A binder for this site on the bacterial endoribonuclease VapD has to cover a largely helical patch of alanine, valine and methionine while accommodating the lysines, aspartate and other polar residues around it. Burying nonpolar surface is favorable, but a polar group stripped of water needs a new partner.

Target sequence: MYAIAFDLKVSDLEQHYSGNSYNNAYGDIKKYLETKGFTRQQGSVYFGDPDQVDAVKCVMAVNALSNQFPWFKQCVTDIRMLRIEENNDLTPAL

Starting design, a 74-residue helical minibinder: GEVELSPDQRRLAETLFRVLIREAGDDGERRRRLLRRFLREIREDAAEADDGADDADTDRFVRAMERFLRRRLQ

Computed backbone of the complex, before any changes:
């Protein structure tokens, strides 16, 4: 299973995102990535559907995202693909 | 060599090549499997990204990407 994880800098969003609130930028990204077979898990971590998404899809989705929203490249501080062998819920360890 | 890839498309292809090598290492069978998945995913993504796009342009792009990557993988 693959995931995309990214960080955006709020000051860059305020400068480059043209919407009424920079929180709408996160909503725009979420809606777009959901059309590509990703689901937001927490924060800006998006898990790809194992039936639709592999490493190539992740790279293509990031490229397509940056073309769809020109402000994204200006605001991203880190973006990476993660290959996940196991996804374990650690709530029981609390 | 020079393929019909724009500079941005070439950077994307180089990124994808590095991913393929990292995933497959020196395993020739795994490399071939990933290349087949790679080309399938590119074709599917191009079809989803632009419903109004010329199918011939999409096919040309996919073939240029294939030529680029096959030269790098041998």
């Amino acid at each position: 299973m693959y995931a995309i994880a990214f960080d955006l800098k709020v000051s860059d969003l305020e400068q480059h995102y043209s919407g009424n609130s920079y929180n709408n930028a996160y909503g725009d990204i979420k809606k777009y990535l959901e059309t590509k077979g990703f689901t937001r898990q927490q924060g800006s971590v998006y898990f790809g559907d194992p039936d639709q998404v592999d490493a190539v899809k992740c790279v293509m989705a990031v490229n397509a995202l940056s073309n769809q929203f020109p402000w994204f490249k200006q605001c991203v501080t880190d973006i990476r693909m993660l290959r996940i062998e196991e996804n374990n819920d650690l709530t029981p360890a609390l | 060599g020079e393929v019909e890839l724009s500079p941005d498309q070439r950077r994307l292809a180089e990124t994808l090549f590095r991913v393929l090598i990292r995933e497959a290492g020196d395993d020739g069978e795994r490399r071939r499997r990933l290349l087949r998945r790679f080309l399938r995913e590119i074709r599917e993504d191009a079809a989803e990204a632009d419903d109004g796009a010329d199918d011939a342009d999409t096919d040309r792009f996919v073939r240029a990407m294939e030529r680029f990557l096959r030269r790098r993988l041998q």

All structures and outcomes here are computed predictions, with nothing measured in a lab. Each trial alters the working design, the best so far, and substitutions carry forward only if the trial improves on it.

## Trial 1

Binder L12 packs against target M60 and N63, binder F38 rests on target V56, and binder E48 grazes target K36. Do L12→T, F38→H and E48→R render the binder less effective?

Result: Yes, it is predicted to bind less effectively, and no reliable bound arrangement emerges. Making two nonpolar contacts more polar may be responsible, but the three effects cannot be separated.

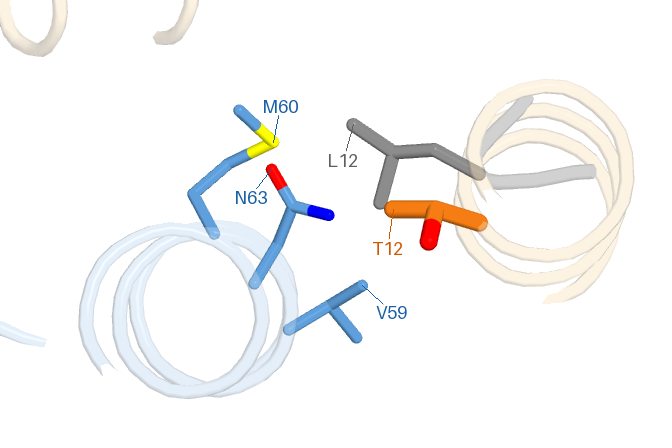
L12→T near target V59, M60 and N63, with the old side chain gray, the new one orange and target residues blue. Only one of the repeated predictions is pictured each time, with dashes for its possible hydrogen bonds; the text counts only contacts that most of the models share.

## Trial 2

Does L12→I alone, at the binder's contact with target M60 and N63, make the association less stable?

Result: Yes, the modelled association is less stable, and the binder's placement is uncertain. Isoleucine is as large and nonpolar as leucine, so shape probably matters: like threonine, it branches next to the backbone, which helices tolerate less well.

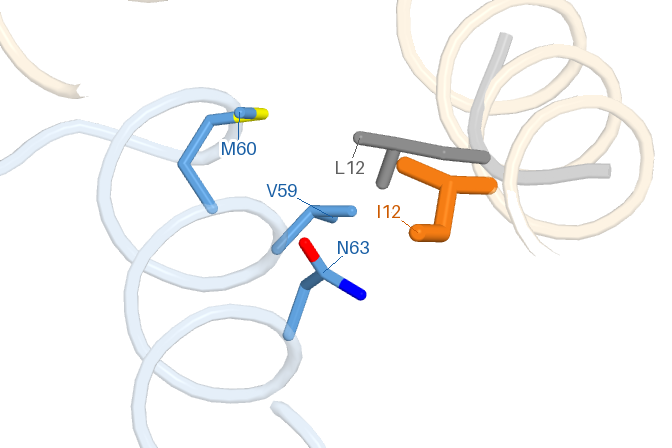
L12→I beside target V59, M60 and N63.

## Trial 3

Binder L16, on the first helix, lies against target V59. What does L16→W do to binding?

Result: It impairs predicted binding. The new contacts cannot be assigned, but tryptophan's double ring may be too bulky for this space.

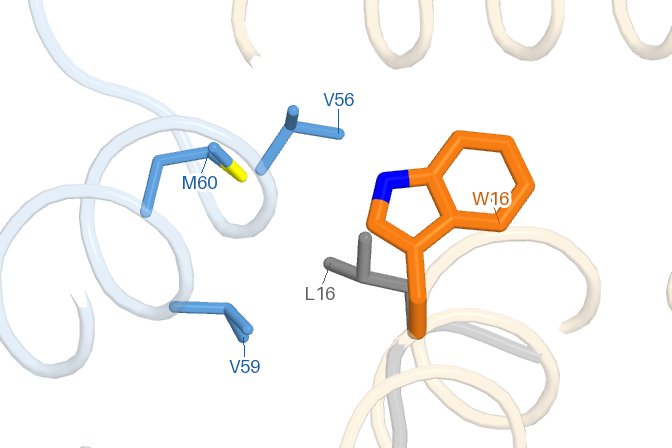
L16→W with target V56, V59 and M60.

## Trial 4

Binder V19 touches target A55 and M81, while binder E23 leans on target Y2 and hydrogen-bonds to it. Do V19→N and E23→L render the binder less effective?

Result: Yes, weaker binding is predicted, with no dependable model of the complex. Asparagine brings an amide to a nonpolar contact, and leucine's side chain cannot hydrogen-bond. Either could contribute.

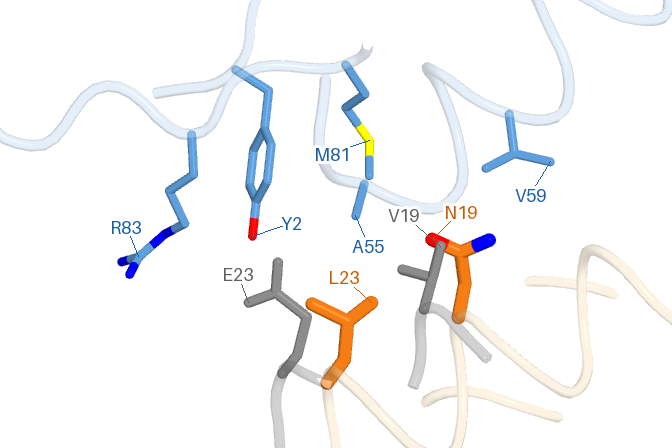
V19→N and E23→L among target Y2, A55, V59, M81 and R83.

## Trial 5

Binder E48, on the second helix, only just reaches target K36. Does E48→F make the association less stable?

Result: No, computed stability is about the same, so E48 stays. The ring packs against target K36, but covering a flexible lysine may offer little net gain.

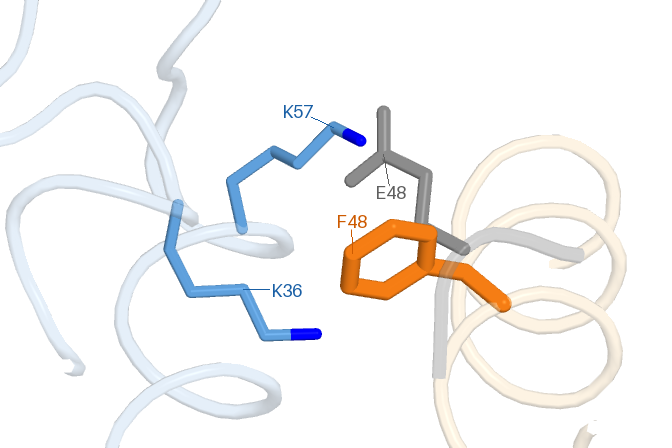
E48→F near target K36 and K57.

## Trial 6

Binder L16 contacts target V59, and binder D45 forms a salt bridge with target K36. How do L16→W and D45→W affect binding?

Result: They are predicted to impair it, leaving the interface ill defined. Since L16→W is unfavorable alone, this says little about position 45.

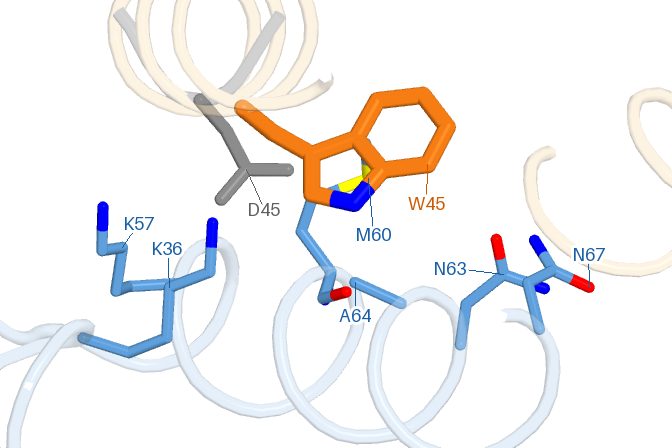
D45→W, with the variant overlaid on the earlier design's pose, near target K36, K57, M60 and N63.

## Trial 7

Binder E23, on the first helix, hydrogen-bonds to Y2 on a target strand. Does E23→V render the binder less effective?

Result: Yes, it is expected to bind less effectively. No trustworthy contacts emerge, but valine is short and nonpolar, so loss of the hydrogen bond is a plausible cause.

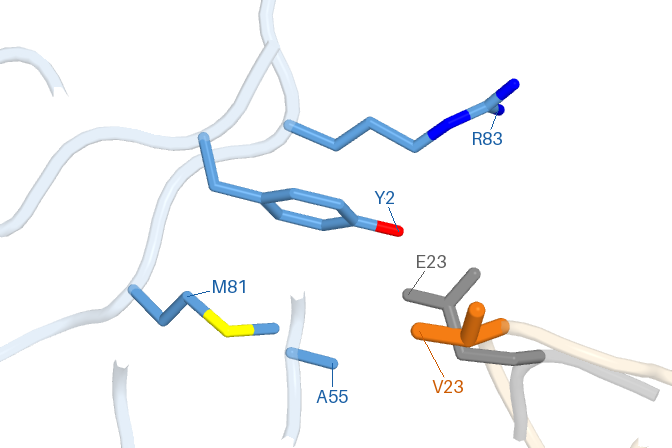
E23→V with target Y2, A55, M81 and R83.

## Trial 8

Binder E23 also packs against target Y2. Does E23→Y, which offers a ring and a hydroxyl, make the association less stable?

Result: Yes, predicted stability falls, and the bound geometry is unclear. Tyrosine can hydrogen-bond, so glutamate's charge, reach or flexibility probably matters too.

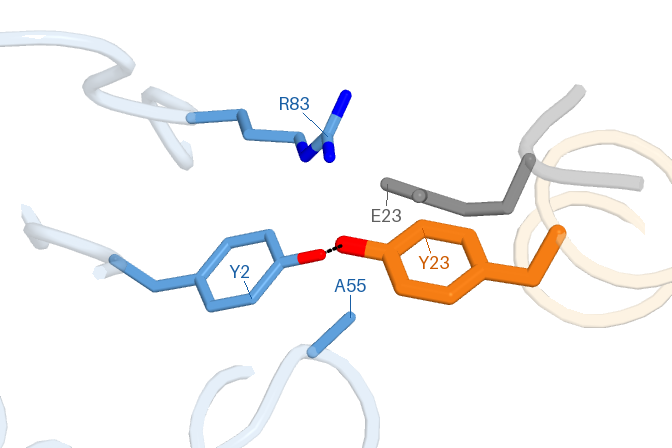
E23→Y beside target Y2, A55 and R83.

## Trial 9

On the binder's second helix, F38 rests on target V56, E41 brushes target V56 and K57, and E48 grazes target K36. What do F38→L, E41→K and E48→Q do to binding?

Result: They impair computed binding, and the binder cannot be placed reliably. Removing two negative charges and adding a positive one near target lysines may be costly, although no substitution is isolated.

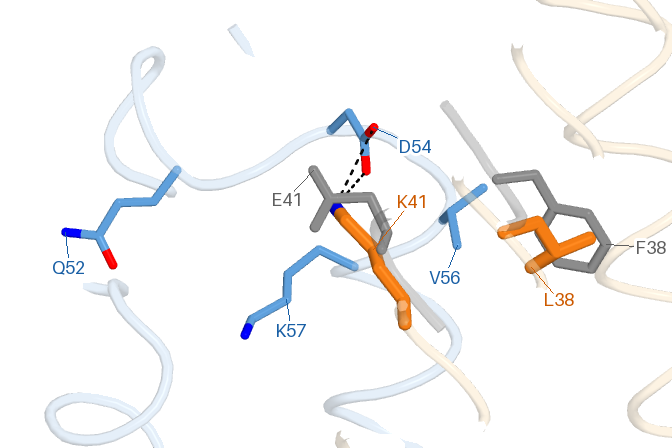
F38→L and E41→K near target Q52, D54, V56 and K57.

## Trial 10

Binder V19 sits against target A55 and M81. Does V19→Y render the binder less effective?

Result: Yes, the prediction is for poorer binding, with no settled interface. Tyrosine is much larger than valine and, like asparagine, carries a polar group, suggesting that this spot suits a small nonpolar side chain.

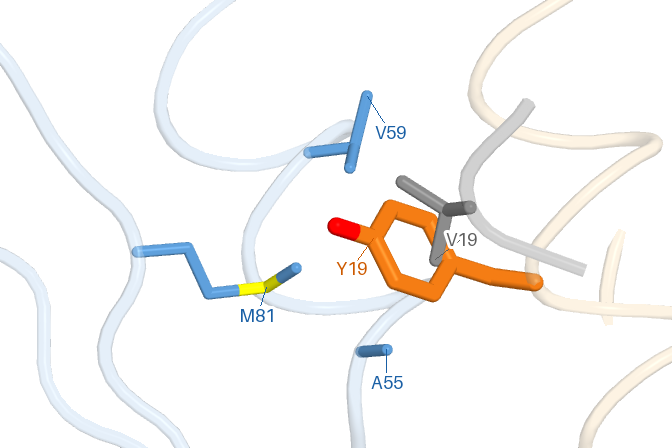
V19→Y with target A55, V59 and M81.

## Trial 11

Binder A49 lies in a loop and has no lasting contact with the target. Does A49→V make the association less stable?

Result: No, modelled stability is about the same, and A49 stays. Valine just brushes target K36, probably too lightly to matter.

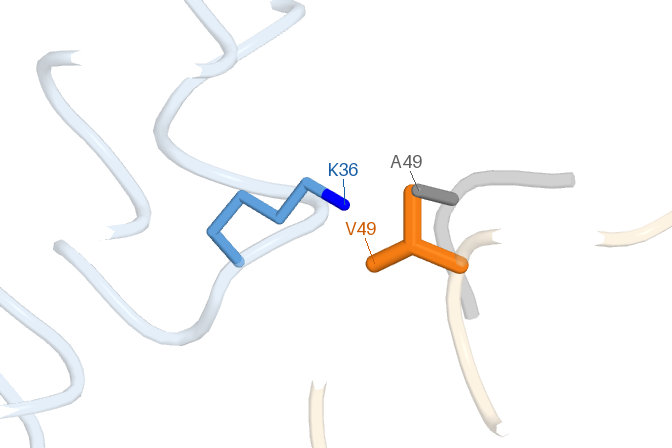
A49→V near target K36.

## Trial 12

Binder E23 hydrogen-bonds to target Y2, and binder F38 covers target V56. How do E23→I and F38→Y affect binding?

Result: They impair predicted binding, and the contacts are uncertain. Isoleucine cannot keep the hydrogen bond, which could explain the loss without any contribution from position 38.

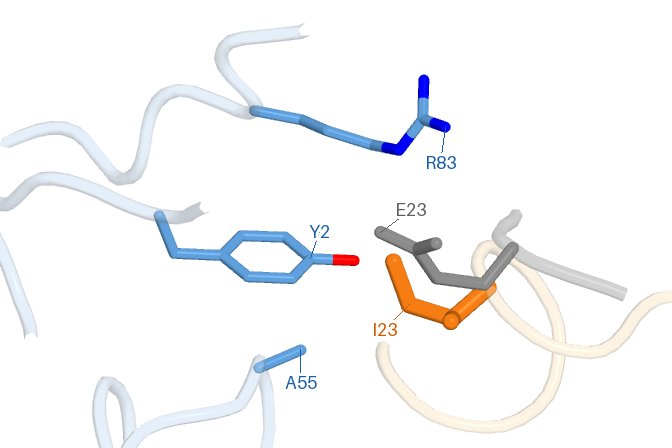
E23→I beside target Y2, A55 and R83.

## Trial 13

Does E23→T, which puts a small polar side chain at the binder's contact with target Y2, render the binder less effective?

Result: Yes, less effective binding is computed, with no clear bound position. Threonine's hydroxyl may not reach far enough. Like leucine, valine, tyrosine and isoleucine, threonine also lacks glutamate's carboxylate.

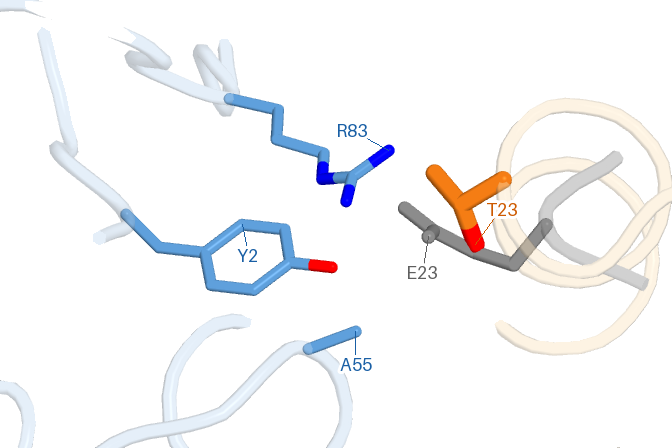
E23→T near target Y2, A55 and R83.

## Trial 14

Binder R37, on the second helix, packs against D54 in a target loop and forms a salt bridge with it. Does R37→Y make the association less stable?

Result: No, the predicted association becomes far more stable, and Y37 enters the working design. Tyrosine hydrogen-bonds to target D54 and packs against both D54 and V56. An exposed salt bridge often gives little net benefit, so the likely advantage is a stiffer side chain that keeps a polar partner while covering nonpolar surface.

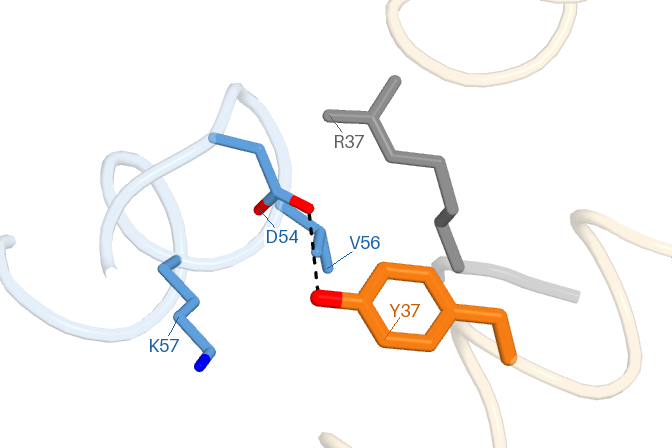
R37→Y with target D54, V56 and K57.

## Trial 15

Binder V3 in a loop, G28 in the second helix and R67 in the third all lack persistent target contacts. What do V3→D, G28→P and R67→A do to binding?

Result: They enhance predicted binding, and all three carry forward. None of the new residues steadily touches the target either, so contacts do not explain the gain. A stiffer backbone or more negative net charge might help, but no single substitution can be credited.

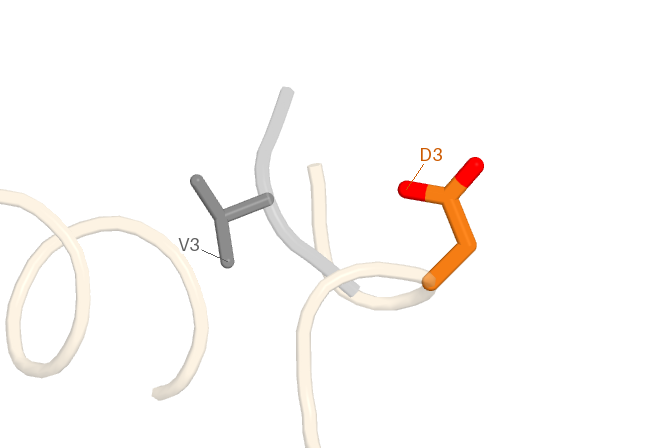
V3→D, with the old binder overlaid on the new pose and no target residue close enough to draw.

## Trial 16

In the working design, binder D45 now lies against target M60, while binder T58, on the third helix, makes no regular target contact. Do D45→G and T58→I render the binder less effective?

Result: No, it is predicted to be more effective, and both are kept. Neither new residue holds a target contact, but binder E41 now packs against target K57. Removing a charge beside methionine may help, or the helices may settle differently. The two substitutions' shares are unknown.

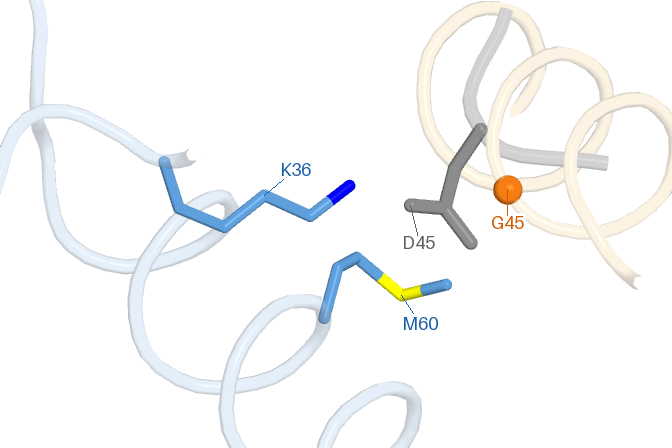
D45→G near target K36 and M60.

## Trial 17

Binder F38, next to Y37, rests on target V56. Does F38→I make the association less stable?

Result: No, the modelled association becomes more stable, and I38 is kept. Isoleucine touches the same target V56, so the contact alone does not explain the gain, though a smaller side chain may fit better beside Y37. Histidine, leucine and tyrosine appear here only alongside other substitutions and with R37 present, so they offer no clean comparison.

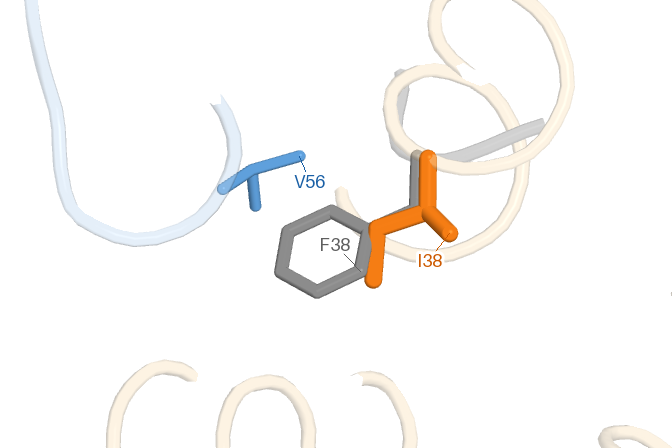
F38→I beside target V56.

## The resulting design

The best design carries V3→D, G28→P, R37→Y, F38→I, D45→G, T58→I and R67→A. It is predicted to bind far better than the start, with a confidently modelled interface.

Final sequence: GEDELSPDQRRLAETLFRVLIREAGDDPERRRRLLRYILREIREGAAEADDGADDADIDRFVRAMEAFLRRRLQ

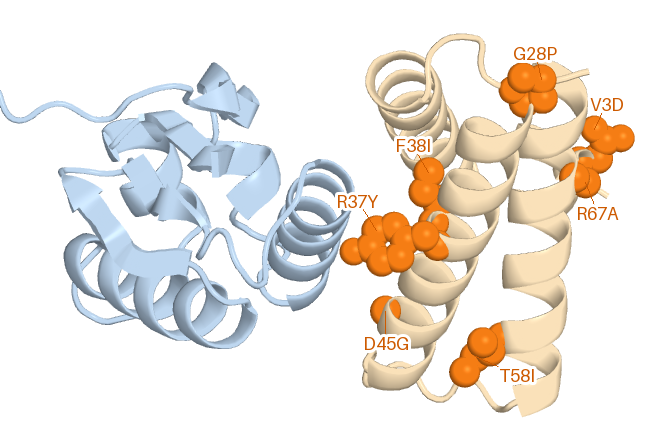
The final complex, with the target pale blue, the binder pale orange and side chains that differ from the start as orange spheres.

The predictions favor a nonpolar face built from two binder helices. On the first, L12 meets target N63, T15 and L16 meet target V59, and V19 meets target A55. On the second, Y37 and I38 cover target V56, while I42 joins L16 against target M60. Position 37 does well with a ring that can also hydrogen-bond to target D54, and position 38 with a compact aliphatic side chain.

Around this face, the favored design places acidic residues. Binder E23 hydrogen-bonds to target Y2, and binder D8, E41 and E48 form salt bridges with target K73, K57 and K36, respectively, though none of these bridges is shown to be essential.

Finally, the predictions favor keeping the binder's leucines at 12 and 16, a small nonpolar residue at 19 and glutamate at 23. They argue against branching next to the backbone at 12, bulky rings at 16 or 19, and giving up the carboxylate at 23.